A phenylalanine, flanked by leucines and polar side chains, sits on one helix of the death-on-curing protein from Eubacteriales. The surface around it is the target for an 83-residue minibinder. All structures and binding effects described here come from computation, not measurement.

Target: MIVLSTQKVMQLHRFLMQETGGLDGLRDEGLFDSAVQGPFATFGGQELYPSIEEKAAKLGVTLTKNHAFLDGNKRIGAYALLIFLDVNGVAMEYSDADLISLGLGMADGTLDYEDVMGWIHKHKTGELSQPDPT

Starting binder: SFLEEVEKRFNKQFEEEVPDDDDPDQEDDKKFFRNMFRVVIYNGLFSEEALKKNDPLVQKLINDYIASYKKFDAEKKALRAAQ

A model of the two together, with the target as the first chain:
Amino acid sequence: MIVLSTQKVMQLHRFLMQETGGLDGLRDEGLFDSAVQGPFATFGGQELYPSIEEKAAKLGVTLTKNHAFLDGNKRIGAYALLIFLDVNGVAMEYSDADLISLGLGMADGTLDYEDVMGWIHKHKTGELSQPDPT
Amino acid sequence: SFLEEVEKRFNKQFEEEVPDDDDPDQEDDKKFFRNMFRVVIYNGLFSEEALKKNDPLVQKLINDYIASYKKFDAEKKALRAAQ
């Protein structure tokens, strides 16, 4: 499994800010470290998020909600989730509108961890699921 | 498709400019940058039509991502050497 280190997430954030024109940098380093480490949390020696999909959902929600960056917190959450899935071999299909809605929903709290798990399942290729009407 | 050609062009130039080294992390780091480039171009930070009309923009994007990898790798190695 390829892990997104703090350095990798910082690099991703730099690219997103370069492309969209936001401010670089962290507002809170402790909240950032907490978000990056959260997917690997254990309780009683058991991983709380054992699958790649569970880790991606936790990463995306926590990066968005911890608000650790000056700018681009919803974008970094959405893109970190997608890149973590992609680099670890989970193929996804979604529209630009689906991605924007994911980022906004995580940021405004209308999508929690379980909702994001549902979003991942719905858009994962190779799943026998119905097309989402749009 | 056009975006597949842009991705292949990035991957080719990236491999040419970043030869394999002895770092056990290099393959994972290079894979991260390839996947980051792919996700970014497919998810509309630039429209496909804008990229089709502006090859200098495409080439600048490729060059900037490769330069960023080299800086990322140098910083990683400097940090590792300090520890």

Each round changes the current lead, the best binder so far, and is judged against it. Residues belong to the binder unless assigned to the target.

## Round 1: positions 29 and 36

Q: Asp29 forms a salt bridge with target Lys8, and Met36 nestles against target Leu12, Phe15 and Ile83. What happens with glutamate in place of Asp29 and tyrosine in place of Met36?

A: The variant scores far below the start. No reliable bound arrangement emerges. Tyrosine may be too bulky here, but either change could be responsible.

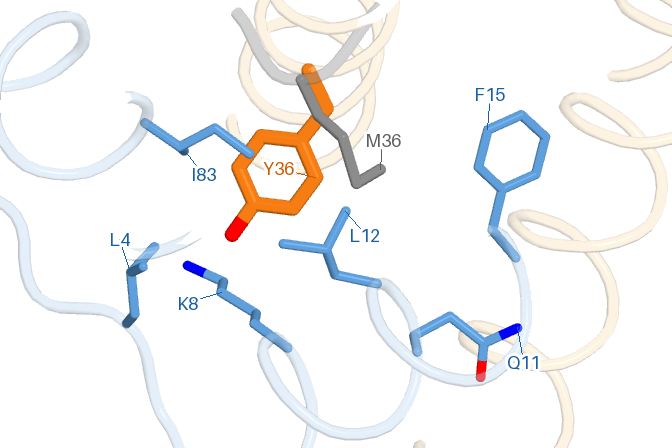
Tyrosine (orange) in place of Met36 (gray), with target residues including Leu12, Phe15 and Ile83 in blue. Throughout, dashed lines are the polar contacts of just the one model drawn; the text follows the consensus of the predictions, so the two can differ.

## Round 2: position 43

Q: Asn43 hydrogen-bonds with target Tyr79 and Tyr94 and touches target Leu99. What about glycine in its place?

A: This is predicted to impair binding. Glycine only grazes the target, and the missing hydrogen bonds probably matter.

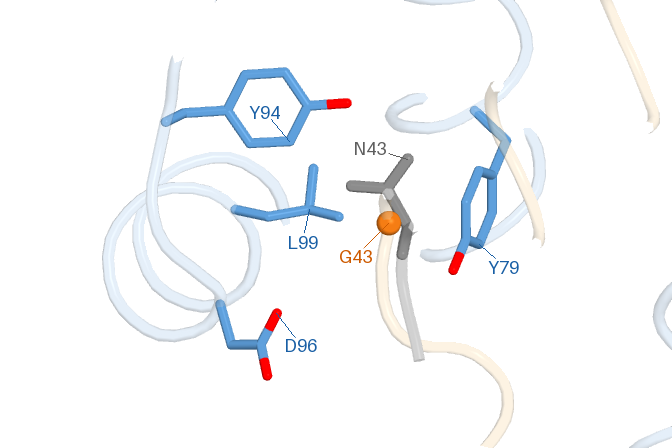
Glycine in place of Asn43, with target Tyr79, Tyr94, Asp96 and Leu99.

## Round 3: positions 39 and 43

Q: Val39 rests against target Tyr79 and Ile83. What if proline in place of Val39 accompanies glycine in place of Asn43?

A: A much weaker binder is expected. The binder shifts, losing contact with target Ile2, and proline retains only target Ile83. Both new residues tend to destabilize helices, a plausible cause.

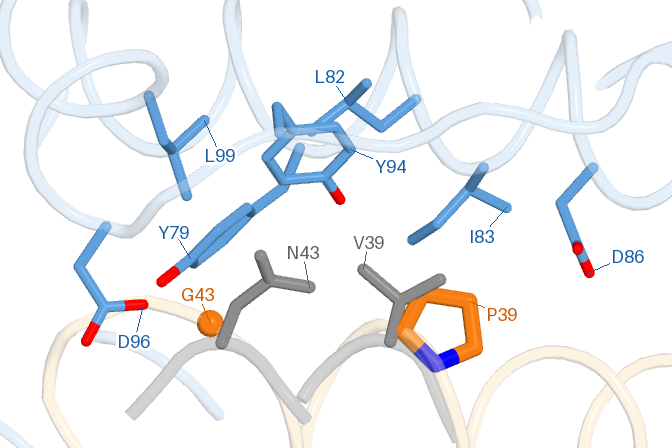
Proline in place of Val39 and glycine in place of Asn43, with target Tyr79, Ile83 and Tyr94.

## Round 4: position 32

Q: Phe32 lies against target Leu4, Lys8 and Ile83. How does isoleucine fare in its place?

A: It is expected to reduce affinity sharply. Isoleucine touches target Ile2, Leu4 and Lys8 but misses Ile83, while Phe33 and Met36 lose target Phe15. The larger ring seemingly spans this patch and seats the helix.

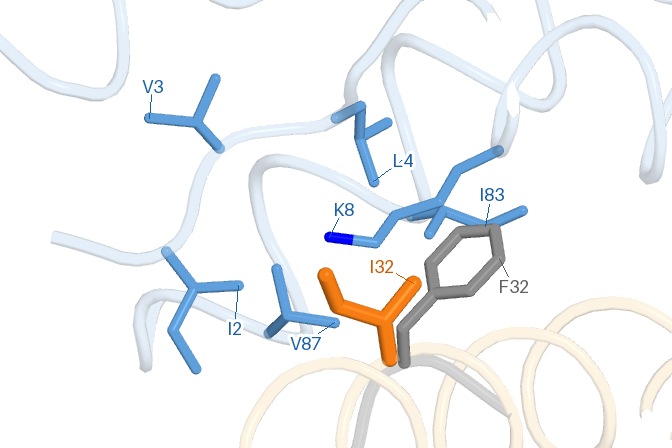
Isoleucine in place of Phe32, with target Ile2, Leu4, Lys8 and Ile83.

## Round 5: position 71

Q: Lys71 has no lasting contact with the target. What does glutamate do in its place?

A: The change is predicted to improve binding, and this variant becomes the current lead. Glu71 brushes target Gln11 and Arg14, and Ser68 gains a hydrogen bond to that glutamine. A negative charge probably suits the nearby arginine better.

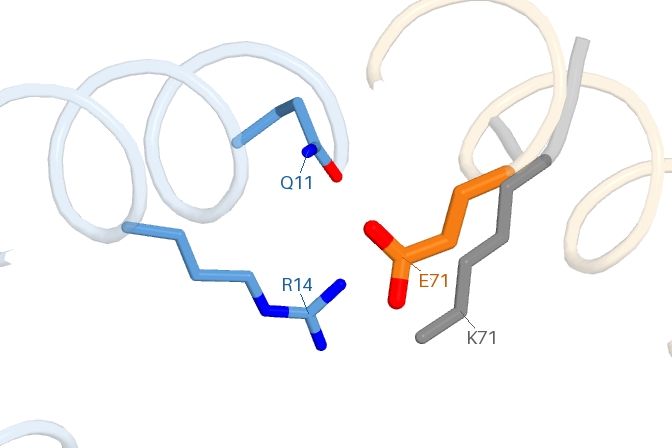
Glutamate in place of Lys71, with target Gln11 and Arg14.

## Round 6: positions 35 and 65

Q: Asn35 hydrogen-bonds to target Asp86 and touches target Val87, while Tyr65 leans on target Phe15. What about serine in place of Asn35 and phenylalanine in place of Tyr65?

A: The pair scores far above the current lead, and both carry forward. Ser35 hydrogen-bonds to target Asp86 and to the backbone of target Val87, which Lys31 releases. Phe65 keeps the ring contact. A snugger polar fit or the loss of tyrosine's hydroxyl could help, but their effects cannot be separated.

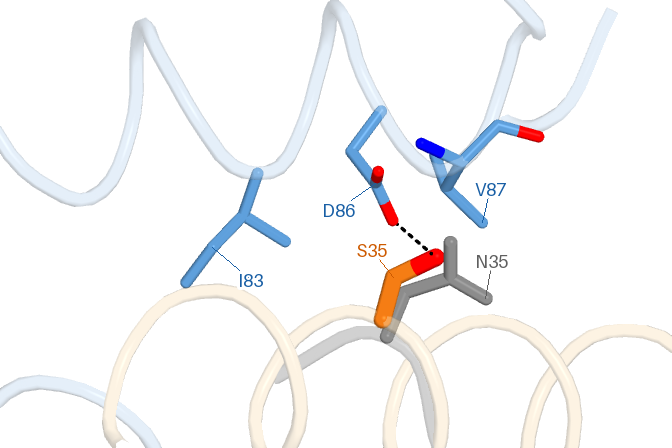
Serine in place of Asn35, with target Ile83, Asp86 and Val87.

## Round 7: positions 46 and 61

Q: Phe46 skims target Glu19, and Leu61 skims target Phe15 and Glu19. What follows from arginine in place of Phe46 and asparagine in place of Leu61?

A: Predicted binding is about the same, so the current lead stays. Arg46 finds no steady partner and Asn61 just reaches target Glu19, suggesting that both positions are peripheral.

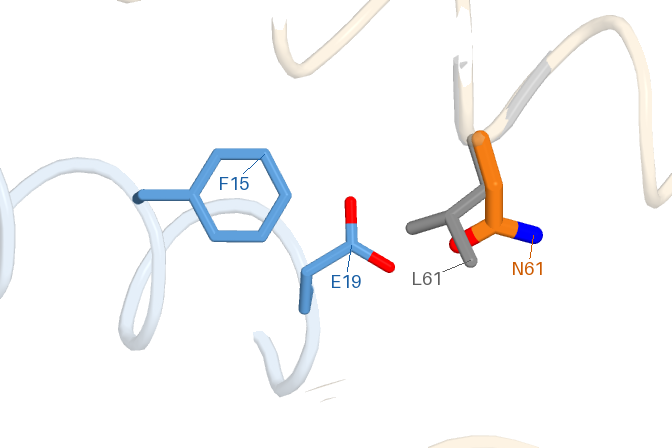
Asparagine in place of Leu61, with target Phe15 and Glu19.

## Round 8: positions 45 and 72

Q: Leu45 lightly contacts target Phe15, Glu19, Thr20 and Tyr79, and Phe72 covers target Gln7, Lys8 and Gln11. How about isoleucine in place of Leu45 and glutamate in place of Phe72?

A: Together they are predicted to impair binding severely. Ile45 meets target Glu19 and Tyr79, and Glu72 pairs with target Lys8, but Glu71 and Glu75 lose their respective links to target Gln11 and Arg14. The new salt bridge may not repay losing the ring, though isoleucine could contribute.

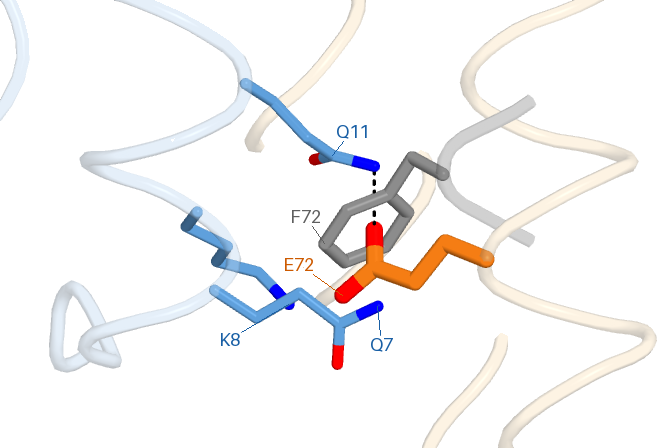
Glutamate in place of Phe72, with target Gln7, Lys8 and Gln11.

## Round 9: positions 35 and 65

Q: Ser35 bonds with target Asp86 and Val87, and Phe65 meets target Phe15. What about arginine in place of Ser35 and methionine in place of Phe65?

A: The variant scores roughly level with the current lead and is not kept. Arg35 forms a salt bridge to target Asp86 as Arg38 loses its own, perhaps an even trade. Methionine still reaches target Phe15.

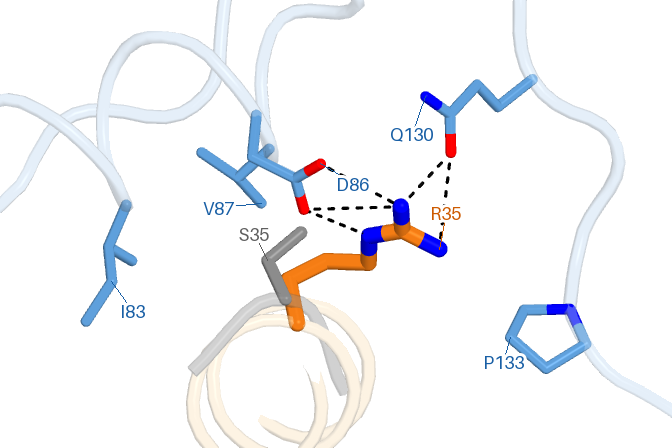
Arginine in place of Ser35, with target Asp86 and Val87.

## Round 10: positions 11 and 47

Q: Neither Asn11 nor Ser47 consistently touches the target. What comes of histidine in place of Asn11 and proline in place of Ser47?

A: Expected affinity hardly moves, and neither change is kept. The new residues also stay out of the interface, which likely explains why.

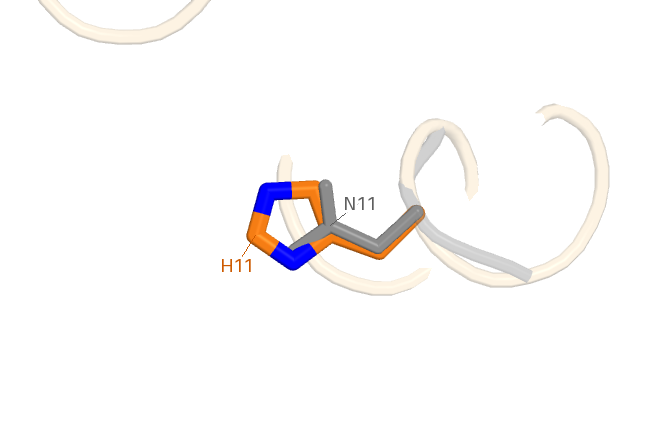
Histidine in place of Asn11, with no target residue near enough to draw.

## Round 11: positions 31 and 35

Q: Lys31 touches target Ile2, and Ser35 bonds with target Asp86 and Val87. What happens with arginine in place of Lys31 and glutamate in place of Ser35?

A: This is expected to be a weaker binder. Arg31 preserves its contact, but Glu35 brings a negative charge beside target Asp86. Repulsion is a likely, though unisolated, cause.

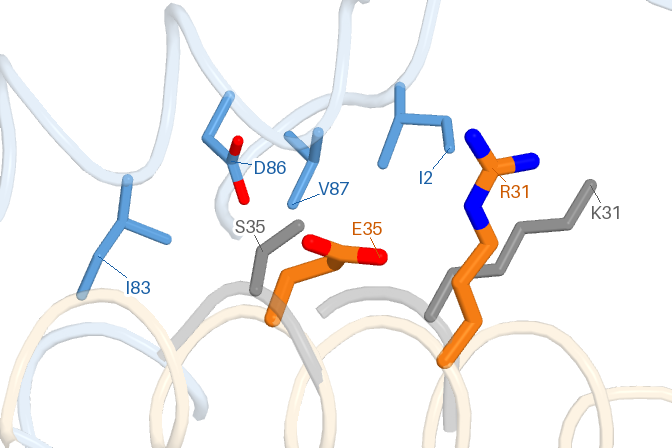
Arginine in place of Lys31 and glutamate in place of Ser35, with target Ile2, Asp86 and Val87.

## Round 12: position 68

Q: Ser68 hydrogen-bonds with target Gln11. How does valine compare in its place?

A: It scores below the current lead. Valine touches the glutamine without bonding to it, and Phe33 and Glu71 lose their hold there too. Serine's hydroxyl appears to organize this corner.

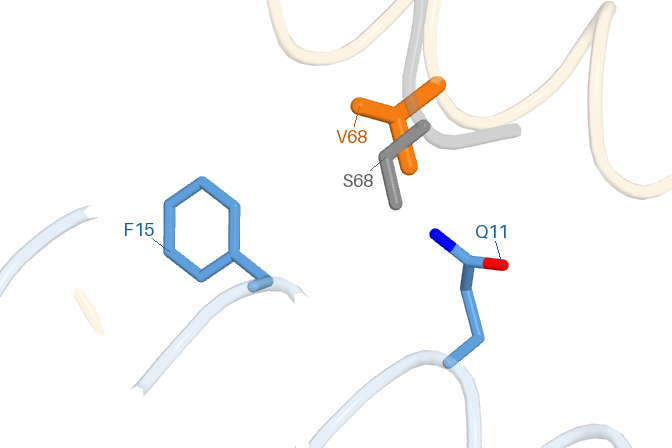
Valine in place of Ser68, with target Gln11 and Phe15.

## Round 13: positions 36 and 65

Q: Met36 contacts target Leu12, Phe15 and Ile83, sharing the phenylalanine with Phe65. What about aspartate in place of Met36 and methionine in place of Phe65?

A: Predicted affinity falls steeply. The binder repositions, leaving Asp36 without a stable partner and Met65 against target Asp86. Since methionine is tolerated in round 9, the likelier culprit is a charge facing a hydrophobic patch.

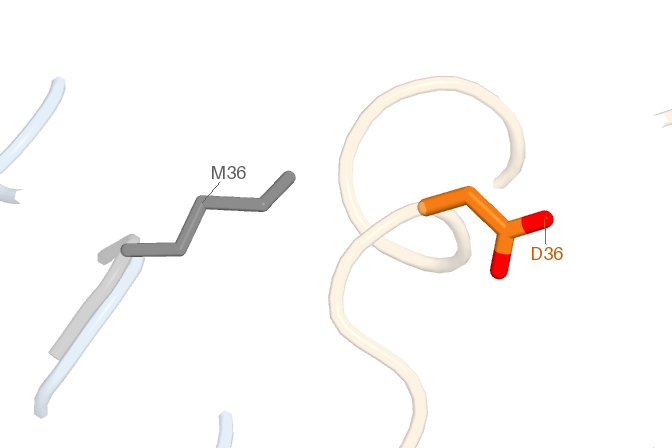
Aspartate in place of Met36, with the old binder overlaid on the new pose and no target residue within drawing range.

## Round 14: positions 36 and 72

Q: Met36 occupies that same patch, and Phe72 lies across target Gln7, Lys8 and Gln11. How do isoleucine in place of Met36 and arginine in place of Phe72 fare?

A: They score far below the current lead. Ile36 keeps methionine's partners, whereas Arg72 retains only target Gln11 and approaches target Arg14. Ser68 also loses its hydrogen bonds. Repulsion and the missing ring look responsible, but isoleucine cannot be cleared.

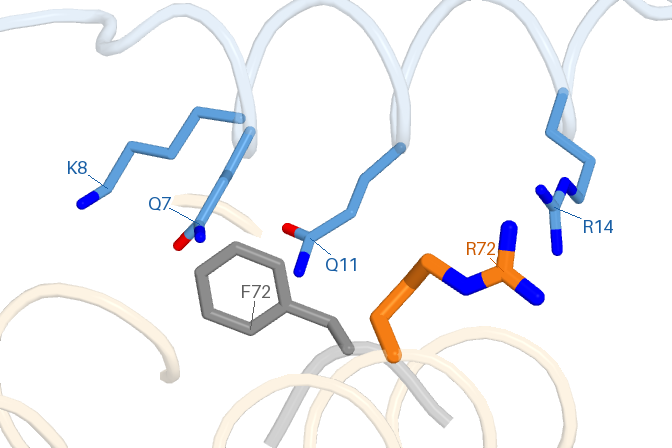
Arginine in place of Phe72, with target Gln7, Lys8, Gln11 and Arg14.

## Round 15: positions 35 and 39

Q: Ser35 bonds with target Asp86 and Val87, while Val39 now contacts target Tyr79, Leu82, Ile83 and Asp86. What about tryptophan in place of Ser35 and isoleucine in place of Val39?

A: The combination is expected to reduce affinity greatly. Tryptophan extends to target Gln130 and Pro133 but forfeits serine's hydrogen bonds, and isoleucine loses target Tyr79 and Leu82. Extra bulk at either position may unseat the helix.

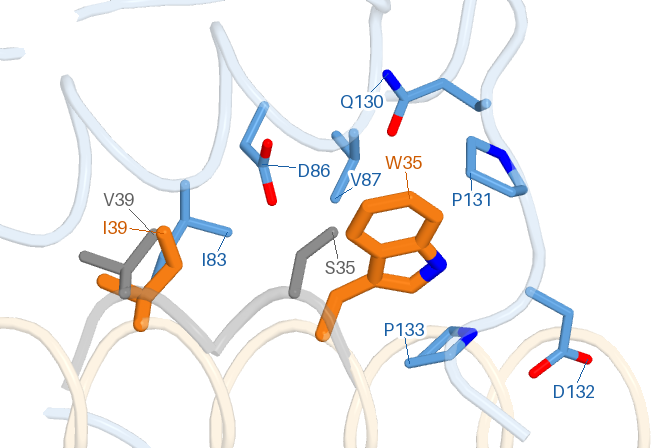
Tryptophan in place of Ser35 and isoleucine in place of Val39, with target Ile83, Asp86, Val87 and Pro133.

## Round 16: positions 43 and 65

Q: Asn43 hydrogen-bonds with target Tyr79 and Tyr94, and Phe65 rests on target Phe15. What results from glycine in place of Asn43 and methionine in place of Phe65?

A: The pair is expected to enhance affinity and joins the current lead. Gly43 makes only glancing contact, Met65 keeps its partner, and Val40, Leu45 and Leu61 settle against target Phe15, Leu16 and Glu19, respectively. Glycine alone scores below the start in round 2, so any benefit from its flexibility probably depends on Met65 or the earlier changes.

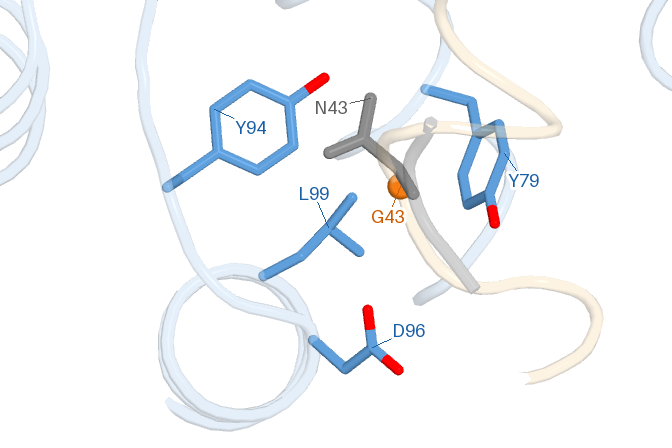
Glycine in place of Asn43, with target Tyr79, Tyr94, Asp96 and Leu99.

## What this target wants

The best design comes from round 16 and scores far above the start, carrying Ser35, Gly43, Met65 and Glu71 in a confidently predicted complex.

Final binder: SFLEEVEKRFNKQFEEEVPDDDDPDQEDDKKFFRSMFRVVIYGGLFSEEALKKNDPLVQKLINDMIASYKEFDAEKKALRAAQ

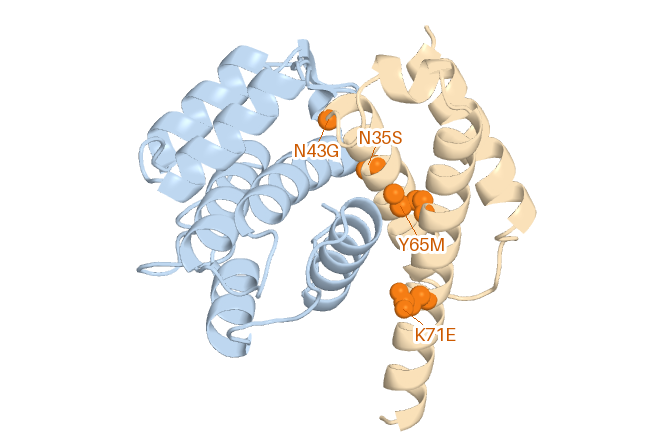
The final complex, with the target pale blue, the binder pale orange and side chains that differ from the start as orange spheres.

The predictions favor a hydrophobic center: an aromatic ring at binder position 32, methionine at 36 and valine at 39, all meeting target Ile83, plus methionine or phenylalanine at 65 against target Phe15. Around it, they favor serines at 35 and 68 to hydrogen-bond with target Asp86 and Gln11, glutamate at 71 near target Arg14, and phenylalanine at 72. Arginine appears tolerable at 35, and glycine at 43 depends on context.

The lower-scoring variants, many carrying paired changes, suggest what to avoid: losing the rings at 32 or 72, charge or a bulky ring at 36, proline at 39, valine at 68, combined bulk at 35 and 39, and like charges beside target Asp86 or Arg14.